How can a small helical protein grip a surface where greasy leucines and isoleucines lie among charged and polar side chains? It must cover the hydrophobic patches without crowding them or stranding polar groups away from water. That is the problem posed by this site on a cyclic nucleotide-binding domain-containing protein from Maritalea.

Target sequence: MALEKMIEVLGQVSFFQNFSQDQIKLVAFVSDFRHVQQGDLLVQEGDVAEGAFILVSGRLAVEHKGGTHHDSVIEDAGALIGDMALLAATPRAASMRALTECEVVFVPRTHFKKLIQTYPELGEMMSSHIRQSLSNYVGNLTSIRAKLKSG

Starting minibinder, 68 residues with two helices: MSARRRALIERMRVLVEKRSEVIFRLFALIEYIKTLPPGSPRRRELMAELESLRAQIADLYDEFASVQ

Structure prediction before any mutation:
């Protein structure tokens, strides 16, 4: 029952769209559901990330230290939060606060790393994800730079 | 095969760590630039530093994409 629900949830996440059903089952086996009450933090900026989260339901506010109040909101079911935390123990770049009651899935880095060590195709998929993510990020920075320059 | 796979995983880990260091500097710099008057000499100086950090991230992408 709980494992079947986890497999269903993970199968609908775009990050896992190229994963086989067997690979989804392996990720599901090492992942946990978590509940976050309205007003509570899911993650705090500066904390060492131990894994990634997937939003199942609810709304999360992204909060940067020194930034504007509620810089953005994550509300799409299946959104992957902290994908790079699956690869490295880096500090969380922002805090995330539940604007509503939220359900999330936690995918622990240590177990995920074992999967990519065991299954070469997962390593290649992660490599492709990183390339796309960096390309998108460079584009976003170009836009931010243009806004700051004109203003 | 195992050595190649381990090397790929290590390359990804190192890349993520380097990206993380640059991102924190970027966010801090962007917020500081916003506090300065548009067109001021100090703001222009810091815009050059922002471009340098953007270029560092672009170089990380190019480096990673060129090695399989």
């Amino acid at each position: 029952m709980a494992l079947e629900k986890m497999i269903e949830v993970l199968g609908q996440v775009s990050f896992f769209q190229n994963f086989s059903q067997d690979q989804i089952k392996l990720v599901a086996f090492v992942s946990d559901f978590r509940h976050v009450q309205q007003g509570d933090l899911l993650v705090q900026e500066g904390d060492v990330a131990e894994g990634a989260f997937i939003l199942v339901s609810g709304r999360l506010a992204v909060e940067h230290k020194g930034g504007t109040h509620h810089d953005s909101v994550i509300e799409d079911a299946g959104a992957l939060i902290g994908d790079m935390a699956l690869l490295a123990a880096t500090p969380r770049a922002a805090s995330m606060r539940a604007l509503t009651e939220c359900e999330v899935v936690f995918v622990p880095r240590t177990h995920f790393k074992k999967l990519i060590q065991t299954y070469p195709e997962l390593g290649e998929m992660m490599s492709s994800h990183i390339r796309q993510s960096l390309s998108n990020y460079v584009g976003n920075l170009t836009s931010i730079r243009a806004k700051l320059k004109s203003g | 095969m195992s050595a190649r796979r381990r090397a790929l995983i290590e390359r990804m880990r190192v890349l993520v760590e380097k990206r993380s260091e640059v991102i924190f500097r970027l966010f801090a710099l962007i917020e500081y630039i916003k506090t300065l008057p548009p067109g001021s000499p100090r703001r222009r100086e810091l815009m050059a530093e922002l471009e340098s950090l953007r270029a560092q991230i672009a170089d990380l992408y190019d480096e990673f994409a060129s090695v399989q």

All structures and binding outcomes here are predictions, with no experimental measurements behind them. Each round mutates the parent, meaning the best binder so far. Residues are the binder's unless marked as the target's.

## Round 1

In the first helix, Ile9 touches target Ile116 and Gln117, Phe24 meets target Pro91 and Ala93, and Leu26 meets target Tyr137 and Leu141. What does p.Ile9Leu/p.Phe24Gln/p.Leu26Ile do?

Prediction: The modelled interaction gets weaker, and the binder cannot be placed reliably. Losing the aromatic ring may matter, but no mutation is isolated.

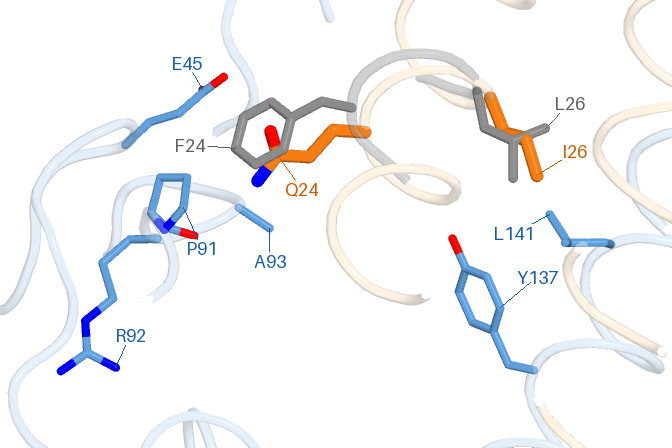
Mutations p.Phe24Gln/p.Leu26Ile overlaid on the parent's pose near target Pro91, Ala93, Tyr137 and Leu141, with old side chains gray, new ones orange and target residues blue. The close-ups each come from a single predicted structure, whose polar contacts are dashed; some don't hold up in repeat predictions, and the text doesn't count them.

## Round 2

Phe24 rests on target Pro91 and Ala93, while in the second helix Leu50 touches target Arg145 and Ile57 touches target Tyr137 and Val138. How does p.Phe24Gln/p.Leu50Met/p.Ile57Thr fare?

Prediction: Computed affinity falls sharply, with no dependable pose. Making two hydrophobic contacts more polar probably reduces the reward for burying them.

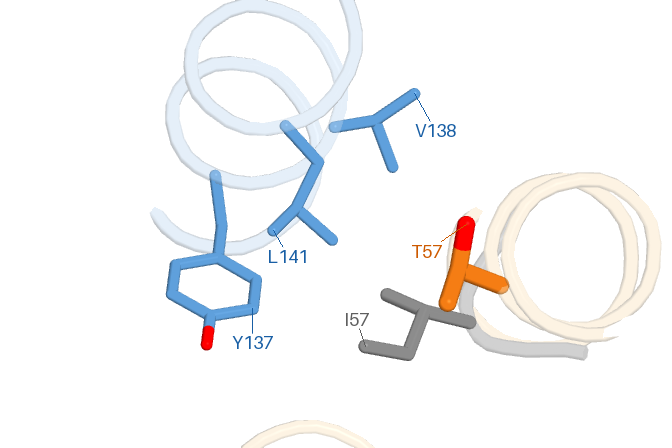
Mutation p.Ile57Thr overlaid on the parent's pose beside target Tyr137, Val138 and Leu141.

## Round 3

Glu31 only grazes target Gly66 and Gly67, and Ala65 just reaches target Arg131. What follows from p.Glu31Met/p.Ala65Leu?

Prediction: A large predicted loss follows, and the docking becomes uncertain. The marginal contacts of the old residues do not explain it.

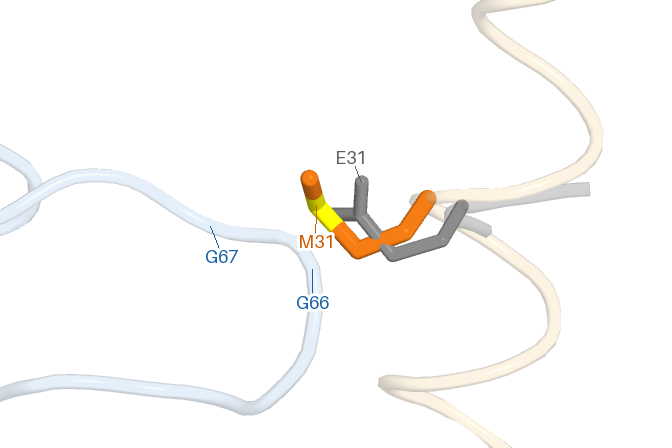
Mutation p.Glu31Met near target Gly66 and Gly67.

## Round 4

Phe24 contacts target Pro91 and Ala93, Phe27 target His64, and Phe64 target Ser127, Ile130 and Arg131. What happens with p.Phe24Asn/p.Phe27Leu/p.Phe64Tyr?

Prediction: The variant is predicted to bind much more weakly and has no clear placement. Removing two rings and adding a hydroxyl to the third may disrupt nonpolar packing.

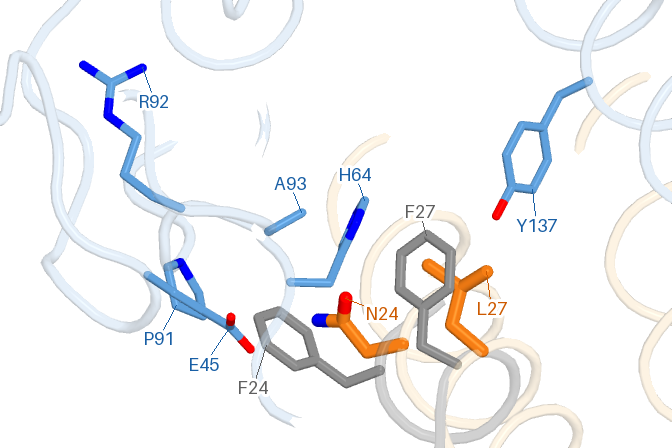
Mutations p.Phe24Asn/p.Phe27Leu superimposed on the parent near target His64, Pro91, Ala93 and Tyr137.

## Round 5

Met1 has no steady partner, Ser20 lies against target Thr90, and Phe24 against target Pro91 and Ala93. What is the effect of p.Met1Pro/p.Ser20Asn/p.Phe24Asn?

Prediction: Modelled affinity drops steeply, leaving the pose unresolved. Every replacement of Phe24 so far accompanies a loss, which casts suspicion on it, although it never changes alone.

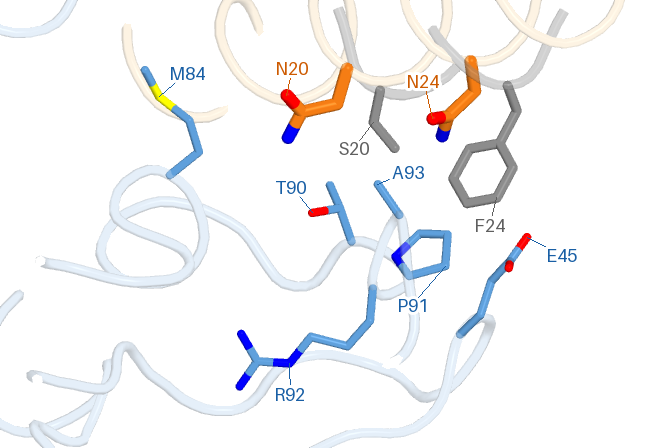
Mutations p.Ser20Asn/p.Phe24Asn overlaid on the parent's pose near target Thr90, Pro91 and Ala93.

## Round 6

Arg19, midway along the first helix, leans on target Leu134. What does the charge reversal p.Arg19Glu do?

Prediction: This mutation alone brings a large predicted loss, without a trustworthy pose. Arginine's long hydrocarbon stem can cover a leucine, so its reach, its positive charge or both may be needed.

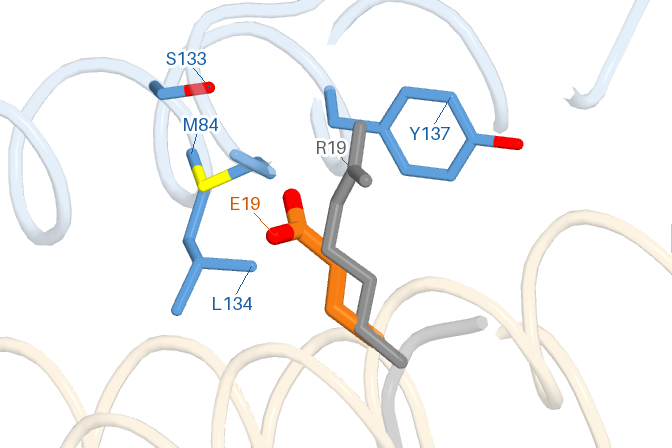
Mutation p.Arg19Glu superimposed on the parent beside target Met84, Leu134 and Tyr137.

## Round 7

Arg5 hydrogen-bonds to the backbone of target Gln117, Ile57 touches target Tyr137 and Val138, and Tyr61 lies on target Arg131, Leu134 and Ser135. How does p.Arg5Tyr/p.Ile57Tyr/p.Tyr61Glu compare?

Prediction: The modelled interaction gets far weaker and its geometry is uncertain. A lost hydrogen bond, extra bulk at 57 or a carboxylate beside target Leu134 could each contribute.

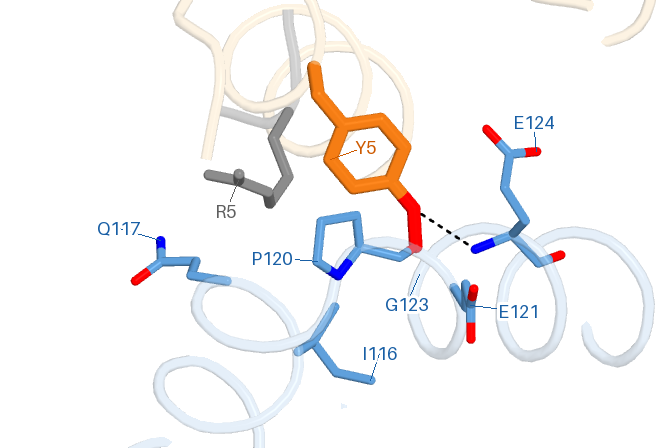
Mutation p.Arg5Tyr near target Gln117 and Pro120.

## Round 8

Met12 nestles among target Leu87, Met126, Ser127 and Ile130. Met47 touches target Arg145, Leu148 and Lys149, and Glu51 forms a salt bridge with that arginine. What comes of p.Met12Tyr/p.Met47Trp/p.Glu51Gln?

Prediction: Expected affinity falls a long way, and no convincing complex emerges. Rigid rings may not fit where flexible methionines do, and neutral glutamine cannot keep the salt bridge.

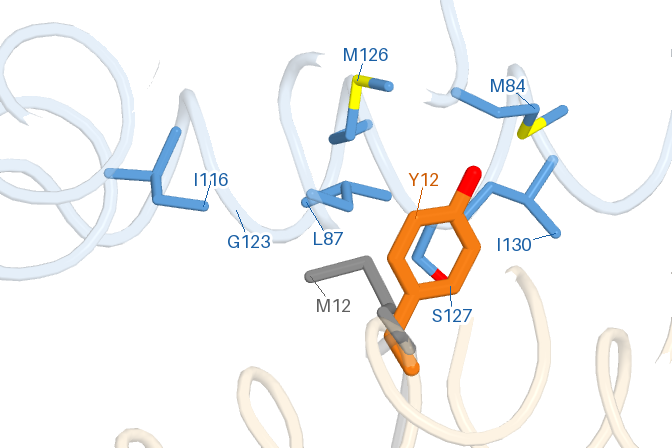
Mutation p.Met12Tyr overlaid on the parent's pose among target Leu87, Met126, Ser127 and Ile130.

## Round 9

At opposite ends of the second helix, Arg43 hydrogen-bonds to the backbone of target Leu148, and Phe64 covers target Ser127, Ile130 and Arg131. What about p.Arg43Glu/p.Phe64Lys?

Prediction: Much weaker binding is predicted, with no settled pose. Glutamate cannot donate arginine's hydrogen bond and lysine brings charge to a nonpolar contact, so either end may loosen.

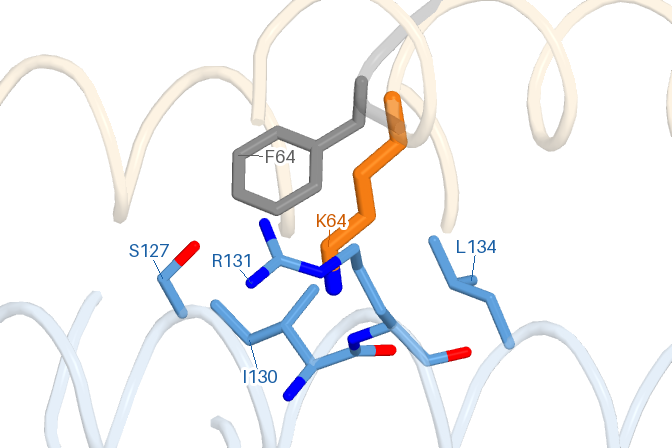
Mutation p.Phe64Lys superimposed on the parent near target Ser127, Ile130 and Arg131.

## Round 10

Tyr61 faces a target helix at Arg131, Leu134 and Ser135. What does p.Tyr61Leu change?

Prediction: Computed affinity rises greatly, and this variant becomes the parent. Leu61 keeps the same partners, while Ile30 loses target Leu148 and Phe64 loses target Ile130. The contacts alone do not explain the gain; a smaller aliphatic side chain may let the helices fit together more comfortably.

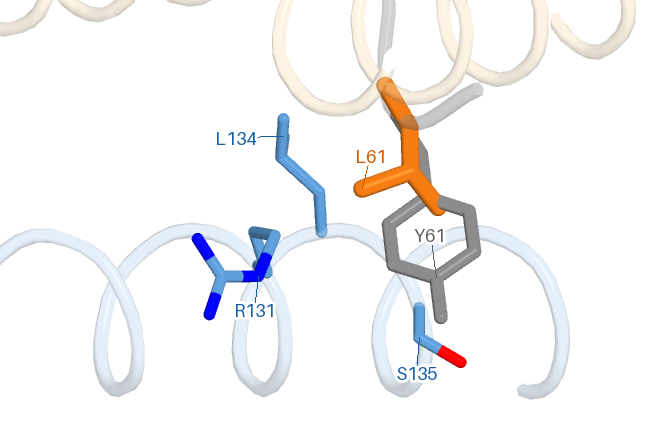
Mutation p.Tyr61Leu against target Arg131, Leu134 and Ser135.

## Round 11

In this parent, Phe24 touches target Pro91, Arg92 and Ala93, and Glu51 rests against target Arg145. How does p.Phe24Tyr/p.Glu51Arg fare?

Prediction: The predicted loss is large and the placement unreliable. Arg51 may repel target Arg145, though the added hydroxyl at 24 could also be costly.

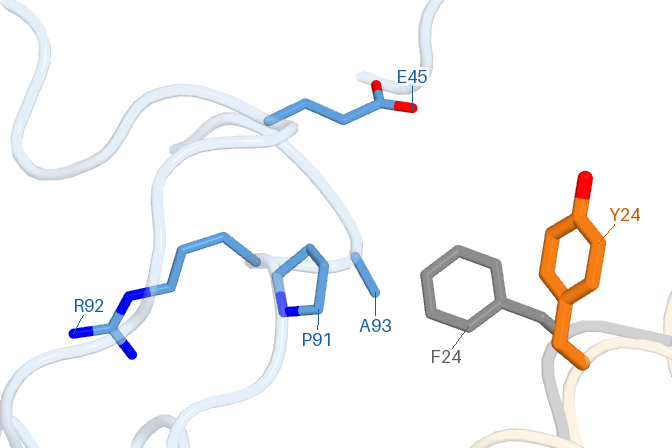
Mutation p.Phe24Tyr near target Glu45, Pro91, Arg92 and Ala93.

## Round 12

Met1, at the binder's tip, makes no lasting target contact. Does p.Met1Pro matter?

Prediction: Modelled affinity is essentially unchanged, and the parent stays. Proline finds no steady partner either, suggesting that it is a bystander in round 5.

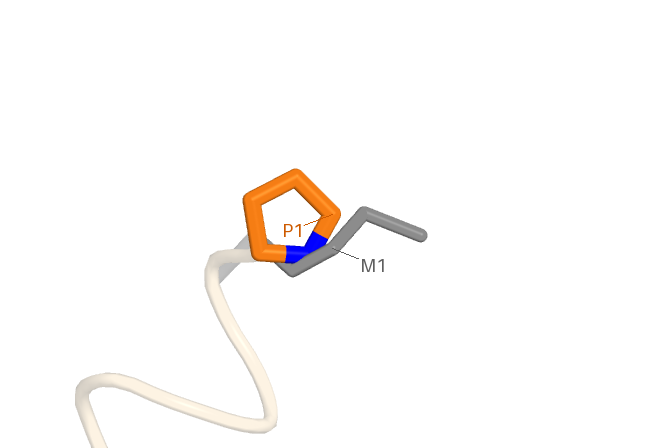
Mutation p.Met1Pro, with no target residue close enough to draw.

## Round 13

Glu17 brushes target Ala88 and Thr90, and Leu61 sits on target Arg131, Leu134 and Ser135. What results from p.Glu17Asp/p.Leu61Tyr?

Prediction: The modelled interaction weakens greatly and lacks a clear pose. Restoring tyrosine undoes round 10 and is the likely cause, although Asp17 may contribute.

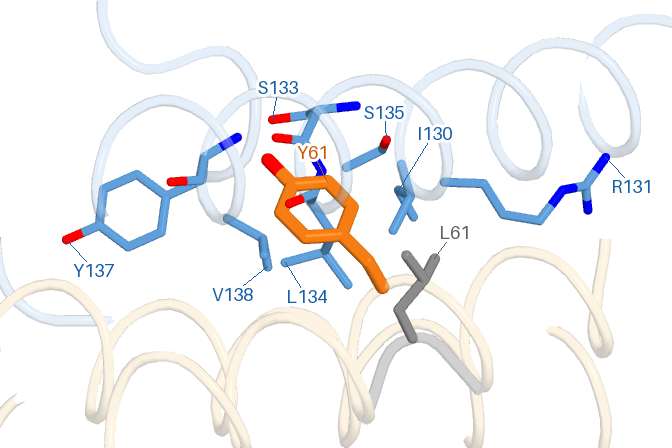
Mutation p.Leu61Tyr overlaid on the parent's pose near target Arg131, Leu134 and Ser135.

## Round 14

Ile9 presses against target Ile116 and Gln117. What does p.Ile9Thr do?

Prediction: The variant is predicted to bind more weakly. Thr9 keeps target Gln117 but loses target Ile116, probably because a small side chain bearing a hydroxyl is a poor match for that hydrophobic neighbour.

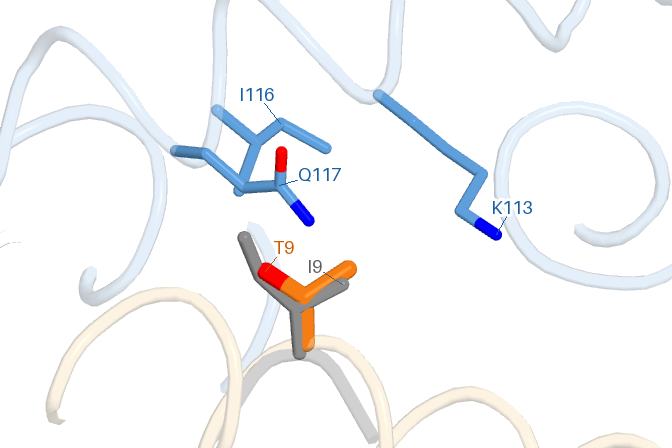
Mutation p.Ile9Thr beside target Lys113, Ile116 and Gln117.

## Round 15

Leu8 skims target Gly123, Glu124 and Ser127, while Leu61 contacts target Arg131, Leu134 and Ser135. What happens with p.Leu8Lys/p.Leu61Lys?

Prediction: Expected affinity falls sharply, and the binder's position is in doubt. Lys61 would put positive charge beside target Arg131 and Leu134, a plausible penalty that cannot be separated from any effect of Lys8.

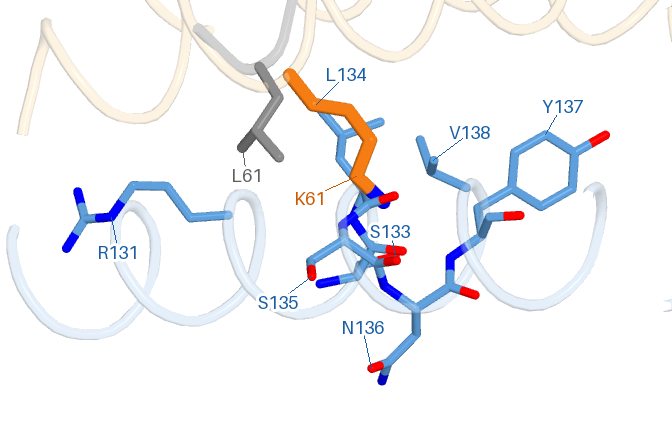
Mutation p.Leu61Lys superimposed on the parent near target Arg131, Leu134 and Ser135.

## Round 16

Ser20 touches Thr90 in a target loop, and Leu61 meets target Arg131, Leu134 and Ser135. How does p.Ser20Asn/p.Leu61Ile compare?

Prediction: There is a predicted gain, and both mutations carry forward. Asn20 hydrogen-bonds to target Thr90, while Ile61 keeps target Arg131 and Leu134. Arg19 gains target Met84, Ile57 gains target Leu134, and Phe64 forms a backbone hydrogen bond with target Ser127, though Met12 and Leu15 lose some packing. The amide's longer reach may help, but neither mutation is tested alone.

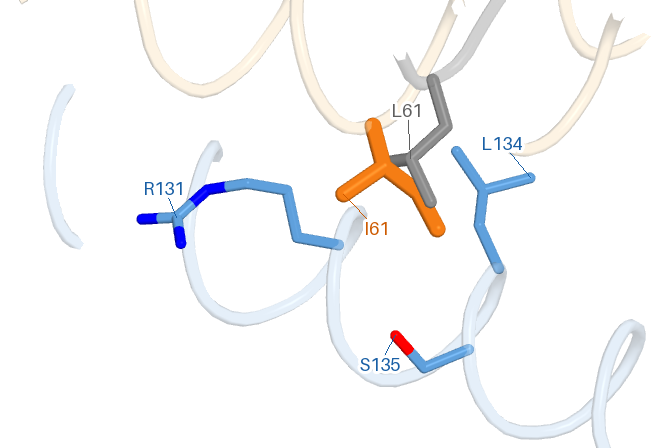
Mutation p.Leu61Ile beside target Arg131, Leu134 and Ser135.

## Round 17

Leu8 now grazes target Pro120, Ile9 touches target Lys113, Ile116 and Gln117, and Met12 touches target Gly123, Met126 and Ser127. What follows from p.Leu8Ile/p.Ile9Val/p.Met12Leu?

Prediction: This variant is predicted to bind more tightly and becomes the parent. Ile8 has no steady partner, Val9 retains target Lys113 and Ile116, and Leu12 retains only target Gly123. These sparser contacts do not explain the gain. Still, valine holds target Ile116 where similarly sized threonine does not, hinting that nonpolar character matters at 9.

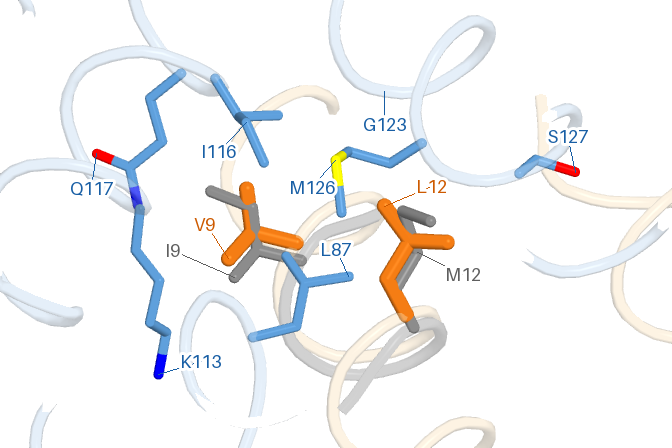
Mutations p.Ile9Val/p.Met12Leu near target Lys113, Ile116, Gly123 and Met126.

## Round 18

Val16 fits against target Met84, Leu87 and Ala88, Asn20 hydrogen-bonds to target Thr90, and Ile33 touches target Leu148. What is the effect of p.Val16Phe/p.Asn20Lys/p.Ile33Leu?

Prediction: The modelled interaction gets much weaker. Phe16 leaves target Ala88 and reaches target Asp83, Met126 and Ile130, Lys20 trades the hydrogen bond for contact with target Met84, and Leu33 keeps target Leu148. Arg19 gains a salt bridge to target Asp83, but crowding by the ring or loss of the hydrogen bond may outweigh it.

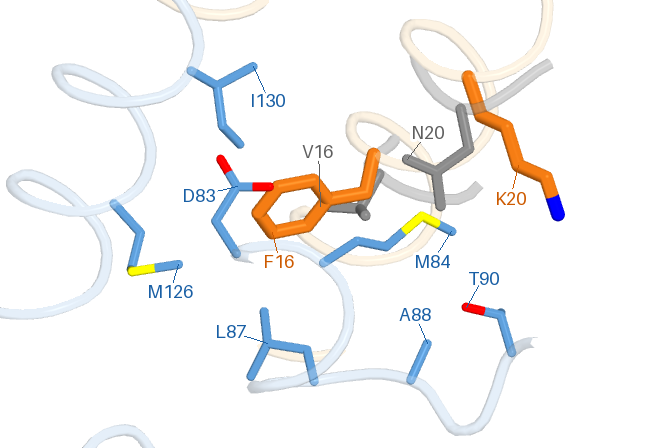
Mutations p.Val16Phe/p.Asn20Lys near target Asp83, Met84, Leu87 and Thr90.

## Round 19

Glu17 lightly contacts target Ala88, and Leu50 lies against target Leu141. What does p.Glu17Arg/p.Leu50Ala do?

Prediction: A large predicted loss results, with no reliable pose. Alanine is probably too short to cover target Leu141, and the charge reversal at 17 may add to the cost.

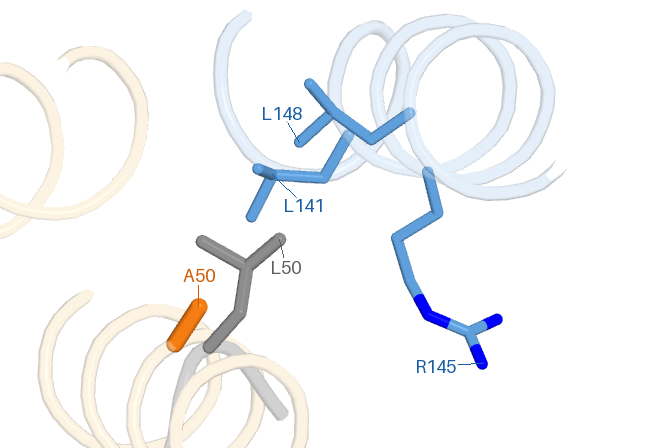
Mutation p.Leu50Ala overlaid on the parent's pose near target Leu141, Arg145 and Leu148.

## What this target wants

The best design comes from round 17 and is predicted to bind far more tightly than the start, with a confidently modelled interface. Its net change is p.Leu8Ile/p.Ile9Val/p.Met12Leu/p.Ser20Asn/p.Tyr61Ile.

Final sequence: MSARRRAIVERLRVLVEKRNEVIFRLFALIEYIKTLPPGSPRRRELMAELESLRAQIADLIDEFASVQ

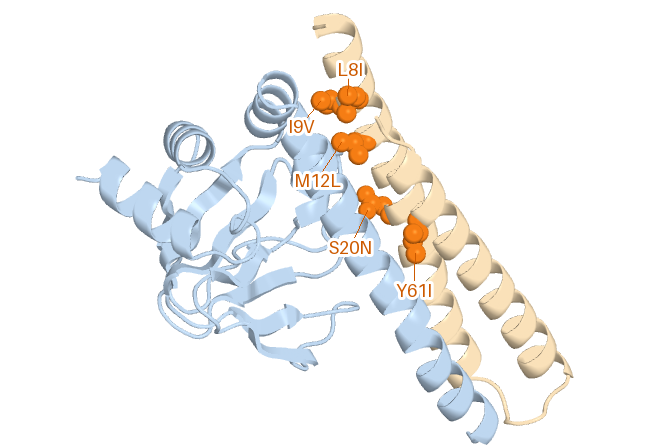
The final complex, with the target pale blue, the binder pale orange and side chains that differ from the start as orange spheres.

The predictions favor a closely fitted hydrophobic face. The clearest preference is at binder position 61, where leucine or isoleucine suits target Arg131 and Leu134. Modest aliphatic side chains appear suitable at 9, 12 and 16. Ile23, Leu26, Phe27, Ile30, Ile33, Met47, Leu50, Ile57 and Phe64 extend the nonpolar face along the target from Ile130 to Leu148.

Around this face, the favored design keeps Arg19 over target Met84 and Leu134, Asn20 bonded to target Thr90, Glu51 paired with target Arg145, and Arg5 and Arg43 bonded to the target backbone.

Single mutations argue against threonine at 9, glutamate at 19 and tyrosine at 61. Combined mutations argue more tentatively against rings at 12, 16 and 47, charges at 61 and 64, arginine at 51, shortening Leu50, and replacing Phe24, although that ring is not among the final contacts. Overall, the predictions reward matching shape and chemistry over simply adding contacts.